Engineer: An arginine on one helix of the target, an ATP-binding protein, sits against two glutamates of this 70-residue minibinder.

The target sequence is MLTPYPHPYTAASACPVAPDPGTAGQAVLAEGLSCSMTLPASPRSAGIARQAVRAALHAYALDPLEPTAVQAASELLGSAWRMDPYGELYLSVRFRDDELRVIVYDAHPAHTHPRLAALCEARRRSTLRVFSALVRDHGGNWGLGPSREPGGGTRTWATLPHRPLAGRAKA

The starting binder is MTRFTLQGFRLLLRHILRMADEKGLEANPEARAAIAEVRELDAQDDETLERLKDEHSEEIVRILEFVENQ

This is the structural model for those sequences.
Amino acid sequence: MLTPYPHPYTAASACPVAPDPGTAGQAVLAEGLSCSMTLPASPRSAGIARQAVRAALHAYALDPLEPTAVQAASELLGSAWRMDPYGELYLSVRFRDDELRVIVYDAHPAHTHPRLAALCEARRRSTLRVFSALVRDHGGNWGLGPSREPGGGTRTWATLPHRPLAGRAKA
Amino acid sequence: MTRFTLQGFRLLLRHILRMADEKGLEANPEARAAIAEVRELDAQDDETLERLKDEHSEEIVRILEFVENQ
Repeated sequence: MLTPYPHPYTAASACPVAPDPGTAGQAVLAEGLSCSMTLPASPRSAGIARQAVRAALHAYALDPLEPTAVQAASELLGSAWRMDPYGELYLSVRFRDDELRVIVYDAHPAHTHPRLAALCEARRRSTLRVFSALVRDHGGNWGLGPSREPGGGTRTWATLPHRPLAGRAKA
Repeated sequence: MTRFTLQGFRLLLRHILRMADEKGLEANPEARAAIAEVRELDAQDDETLERLKDEHSEEIVRILEFVENQ
């Protein structure tokens, strides 16, 4: 569902609708991609995520990001499911400022005890080895940390530049 | 266990080979066989690699870890 802030319609007389497809409708806009979904903590969720990310990227003409982004989302969901096998997982894919952002939230607690937090982070990083490799190979960045949500949880994310880095294209 | 798309698997193979080259691991006898296996897989066409990727996925992840720790 789109979440624009509706304006008062005291001056407006028409329901906003999508413009007719024309030249602008054929030129798919990459900016504005914002797709999110809630998925069960299940091995099947990675497959669902792969197909959803592929479709979203194609619809926004971001196909060059597809191999890395699809695999990254799959790895993030797989890691999250193993860390939190009983909750729900939230996947967010957004494109802004010429980069794609892929984020997974799970309910696994952000531990306050420093030693436990370090052990938990290390375990999570070990499940993200492939994810880390592919994100860095694409010239992106990634990280993990506590969720901003009041209920807590963990946020794991990647940013992927839209254009392949010049040196990476020859590798 | 990691589930790979074909394209994701090929990206990983090429990443391993690039990292091995940057670290000079061809000179390392312990790494040479692993690198040769990755190179042989990357040399396969897409149809063949699709058939082989699931069988080799765990091994390739182990090779990634090995190369990263060198």

How do they fit together?

Analyst: That arginine, target Arg129, forms salt bridges with binder Glu65 and Glu68 on helix 3. The binder's opening loop hydrogen-bonds to target Gln71, while helix 1 runs past target Pro67, Val130 and Asp137. Every structure and outcome here comes from a prediction model, with nothing measured in a lab.

Engineer: With that design as the baseline, what do Met1→Leu, Gly8→Glu and Leu11→Val do to the binder?

Analyst: The modelled interface deteriorates sharply, and no reliable pose emerges. Leu11 rests on target Pro67, while Met1 and Gly8 only graze the target. Glutamate may crowd the space glycine leaves near target Leu134, but the mutations can't be judged separately.

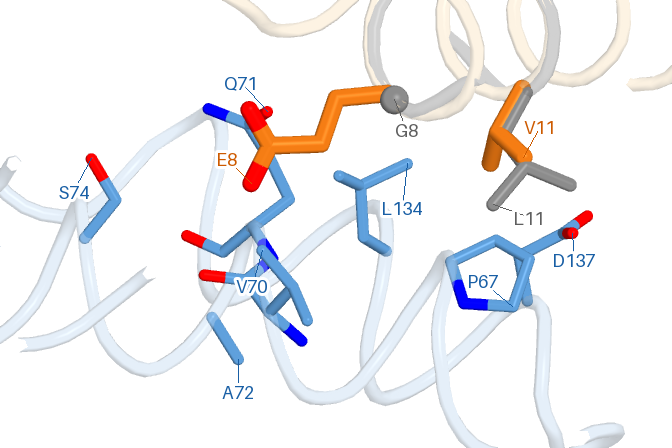
Gly8→Glu and Leu11→Val overlaid on the baseline pose near target Pro67, Gln71 and Leu134, with old side chains gray, new ones orange and target residues blue. Only one of the repeated predictions is pictured each time, with dashes for its possible hydrogen bonds; the text goes by what most predictions agree on, which may be fewer bonds.

Engineer: What about Arg3→Leu, Phe4→Gln and Val61→Asn?

Analyst: The modelled interface deteriorates badly, leaving the binder's placement uncertain. Leucine removes a positive charge beside target Arg50, but Phe4 and Val61, both against target Val130, turn polar. Losing that nonpolar cover may outweigh any relief.

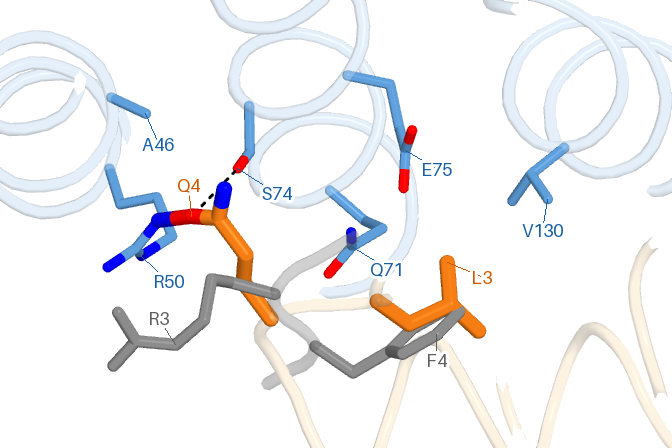
Arg3→Leu and Phe4→Gln with target Arg50, Gln71 and Val130.

Engineer: And Val61→Arg, Leu64→Ile and Glu65→Gln?

Analyst: The modelled interface deteriorates, and the binder sits differently. The original residues collectively cover target Arg129, Val130 and Ala133. Now Arg61 meets target Ile48, Ile64 meets target Ile48 and Gln51, and Gln65 has no lasting partner. Adding positive charge while removing negative plausibly disfavors the Arg129 patch.

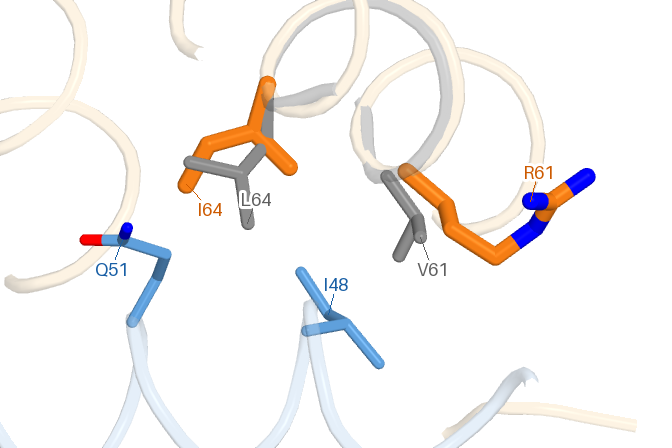
Leu64→Ile and Val61→Arg near target Ile48 and Gln51, with the old binder laid onto the new pose.

Engineer: How does the mutant with Leu11→Asp, Leu12→Lys and Leu64→Tyr fare?

Analyst: Its modelled interface deteriorates too, in an altered pose. The leucines cover target Pro67, Val130, Ala133 and Leu134, whereas none of their replacements keeps a consistent target contact. Burying charges against nonpolar surface is costly, which may contribute.

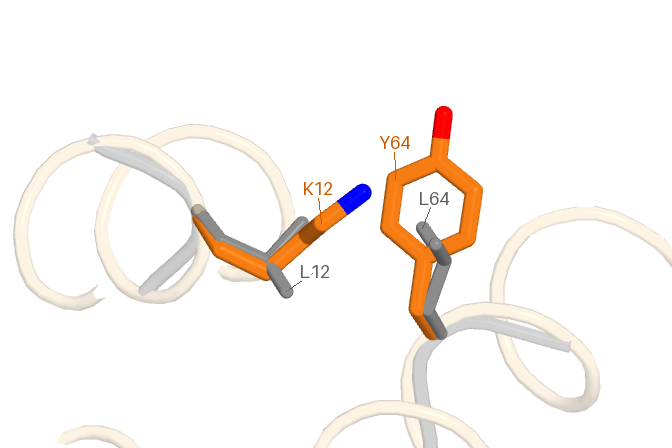
Leu64→Tyr and Leu12→Lys, with the old binder laid onto the new pose and no target residue near enough to draw.

Engineer: Suppose we take Thr2→Lys, Gln7→Leu and Leu11→Val.

Analyst: There is a large deterioration in the modelled interface, with no dependable pose. Gln7 and Leu11 both lean on target Pro67, and Thr2 brushes target Gln71 and Glu75. Valine may be too short, though it never appears alone.

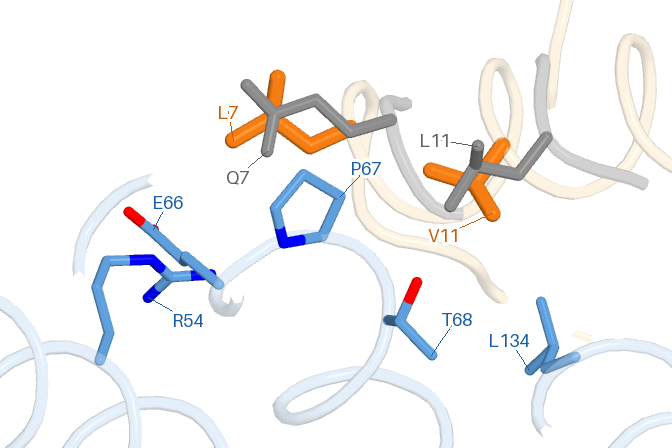
Leu11→Val and Gln7→Leu around target Glu66, Pro67 and Thr68.

Engineer: What follows from Leu11→Glu, His15→Asp and Leu64→Ile?

Analyst: The modelled interface deteriorates steeply, and the model can't place the binder confidently. His15 hydrogen-bonds to target Asp137, which an aspartate would likely repel. Glu11 also puts charge where leucine meets target Pro67, and Ile64 reshapes the side chain facing target Val130.

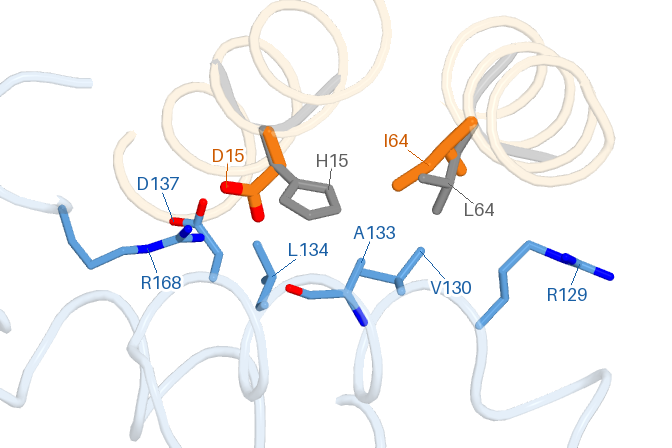
Leu64→Ile and His15→Asp overlaid on the baseline pose by target Arg129, Val130 and Asp137.

Engineer: And Arg3→Met, Phe4→Asn and Glu68→Lys?

Analyst: Here the modelled interface deteriorates greatly, without a settled pose. Lysine replaces a salt-bridge partner of target Arg129 with a like charge, a plausible penalty. Phe4's ring also disappears from target Gln71 and Val130, so methionine's own effect is hidden.

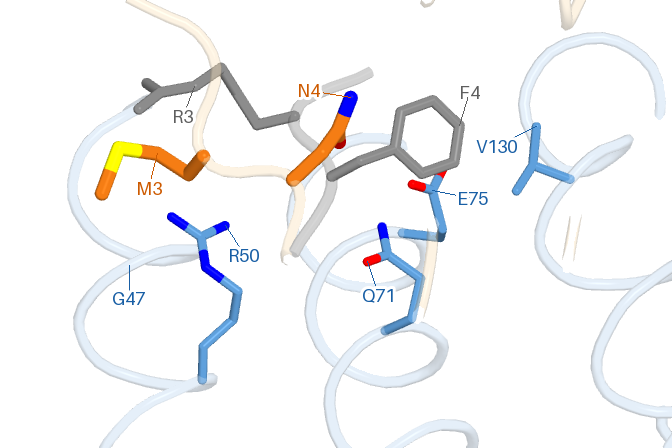
Phe4→Asn and Arg3→Met overlaid on the baseline pose near target Arg50, Gln71 and Val130.

Engineer: What happens with Met1→Ser, Arg3→Gln and Arg18→Glu?

Analyst: The modelled interface deteriorates severely, and no convincing pose remains. Arg18 forms a salt bridge with target Asp137, although it also lies near target Arg168. Reversing its charge may cost more at the aspartate than it gains at the arginine, but the loop mutations could matter too.

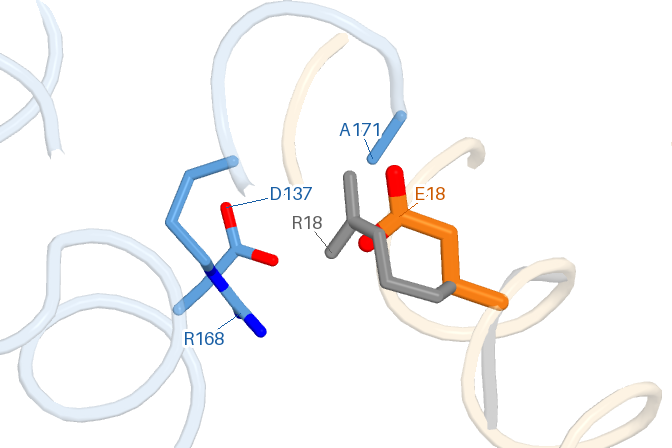
Arg18→Glu overlaid on the baseline pose near target Asp137 and Arg168.

Engineer: How about Phe4→Ser, Leu11→Ile and Leu12→Ile?

Analyst: The modelled interface holds about level, so the baseline stays. Ser4 merely skims target Gln71, and binder Val61 leaves target Val130. However, Ile11 adds target Leu134 and Asp137 to its Pro67 contact, and Ile12 keeps leucine's partners. Binder Met1 now covers target Val130, and Thr2 hydrogen-bonds to target Gln71 and Ser74. These gains seem to offset the missing ring.

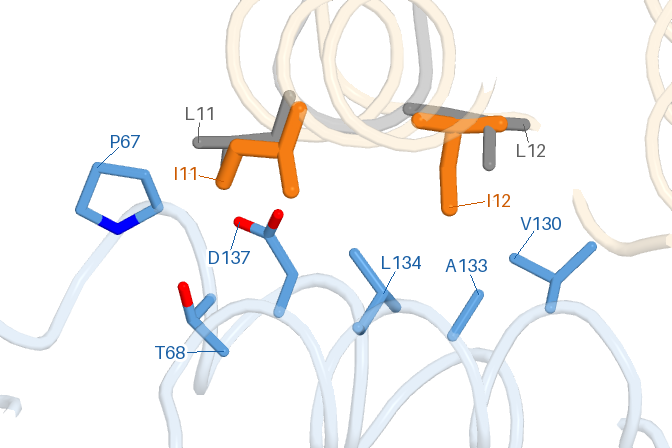
Leu11→Ile and Leu12→Ile with target Pro67, Val130, Leu134 and Asp137.

Engineer: What do Thr2→Arg, Phe4→Thr and Glu65→Asp give?

Analyst: A major deterioration of the modelled interface, with the pose unresolved. Thr2's slight contacts offer little explanation. Aspartate has less reach toward target Arg129, and Phe4's packing may go uncompensated this time.

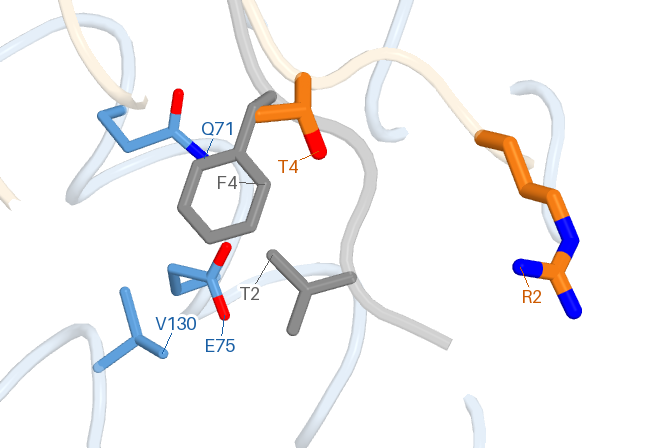
Thr2→Arg and Phe4→Thr overlaid on the baseline pose by target Gln71, Glu75 and Val130.

Engineer: And Leu11→Phe, Leu12→Ala and Glu65→Ala?

Analyst: The modelled interface deteriorates drastically, and no trustworthy pose appears. Phenylalanine adds bulk at target Pro67, Ala12 offers less to target Val130 and Leu134, and Ala65 cannot form a salt bridge with target Arg129. Any combination could be responsible.

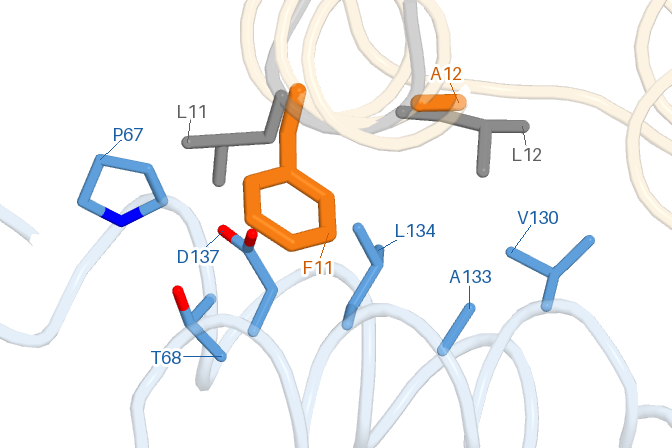
Leu11→Phe and Leu12→Ala overlaid on the baseline pose near target Pro67, Val130 and Leu134.

Engineer: What about Arg3→Asn, His15→Glu and Glu68→Asp?

Analyst: The modelled interface deteriorates heavily, with no clear pose. Again an acid replaces the histidine bonded to target Asp137, consistent with repulsion. The acid facing target Arg129 also shortens, and Arg3 changes beside target Arg50, so the cause isn't isolated.

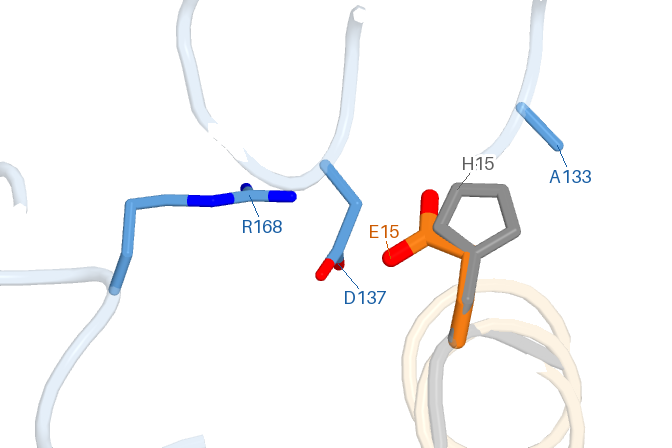
His15→Glu overlaid on the baseline pose by target Ala133, Asp137 and Arg168.

Engineer: How do Arg3→Tyr, Glu50→Asp and Glu68→Gln compare?

Analyst: The modelled interface improves, and this mutant becomes the baseline. Tyr3 lies against target Arg50 and keeps the backbone hydrogen bond to target Gln71. An aromatic ring suits arginine's flat, charged end, which another arginine would tend to repel. Gln68 trades its salt bridge with target Arg129 for a hydrogen bond, still packing there. Binder position 50 has no stable target contact either way, and Phe4 stops packing on target Gln71. Tyrosine is a plausible contributor, but all three mutations advance together.

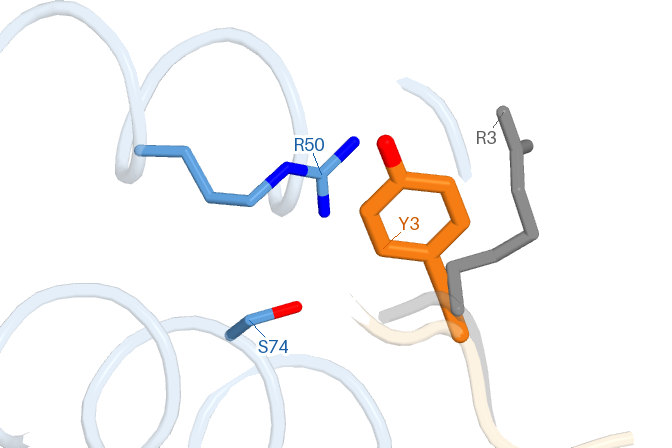
Arg3→Tyr with target Arg50 and Ser74.

Engineer: On that baseline, what do Thr5→Tyr, His15→Tyr and Val61→Leu do?

Analyst: The modelled interface deteriorates dramatically, losing any well-defined pose. Thr5 hydrogen-bonds to target Gln71 through both backbone and side chain, His15 bonds to target Asp137, and Val61 touches target Val130. Every replacement is larger, so crowding may disrupt these contacts.

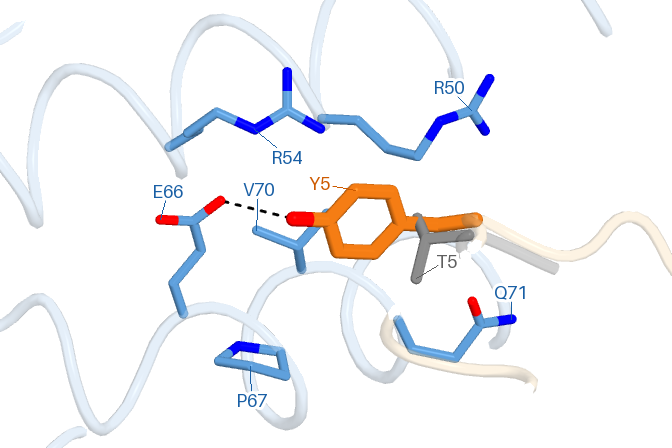
Thr5→Tyr among target Arg50, Arg54, Pro67 and Gln71.

Engineer: And Met19→Glu, Glu65→Ala and Asn69→Asp?

Analyst: The modelled interface improves, and these mutations join the baseline. Ala65 gives up a salt bridge but still packs against target Arg129. Asp69 supplies a new one where asparagine has no regular contact, so the charge pairing effectively moves one helical turn. Glu19, unlike methionine, just reaches target Arg136. Binder Gln68 adds a hydrogen bond to Arg129's backbone, Phe4 regains target Gln71 and His15 regains target Ala133, while Leu12 and Val61 lose their packing. The relocated acid may explain why Ala65 is tolerated here.

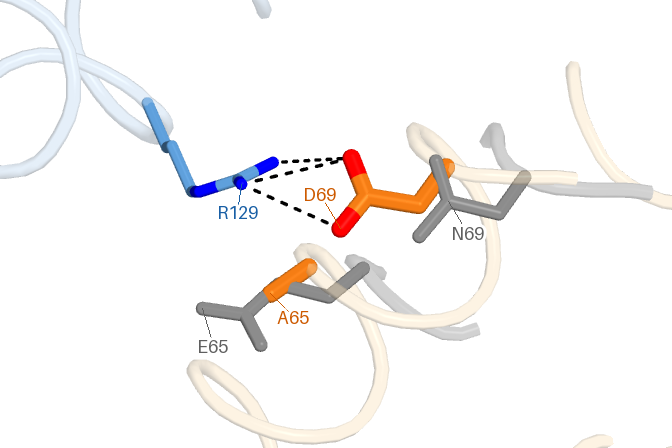
Glu65→Ala and Asn69→Asp with target Arg129.

Engineer: Which design is best overall?

Analyst: This latest baseline, carrying Arg3→Tyr, Met19→Glu, Glu50→Asp, Glu65→Ala, Glu68→Gln and Asn69→Asp. Its modelled interface is confident and greatly improved over the start.

Its sequence is MTYFTLQGFRLLLRHILREADEKGLEANPEARAAIAEVRELDAQDDETLDRLKDEHSEEIVRILAFVQDQ

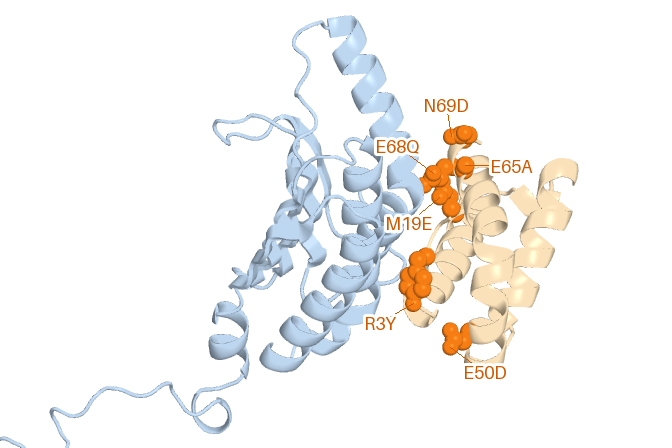
The final complex, with the target pale blue, the binder pale orange and side chains that differ from the start as orange spheres.

Engineer: So what does this target want from a binder?

Analyst: The predictions favor an aromatic residue at binder position 3 against target Arg50, with the loop backbone and a small hydroxyl side chain at 5 bonding to target Gln71. They favor leucine-sized nonpolar residues at 11 and 64, covering target Pro67 and Val130, helped by Phe4. Target Asp137 suits histidine at 15 and arginine at 18, while target Arg129 suits glutamine at 68 and an acid nearby, at 69 in the best design.

They disfavor acids facing Asp137, positive charge facing Arg129, and charged residues at 11 and 12. Because mutations always come in groups, each preference remains an inference.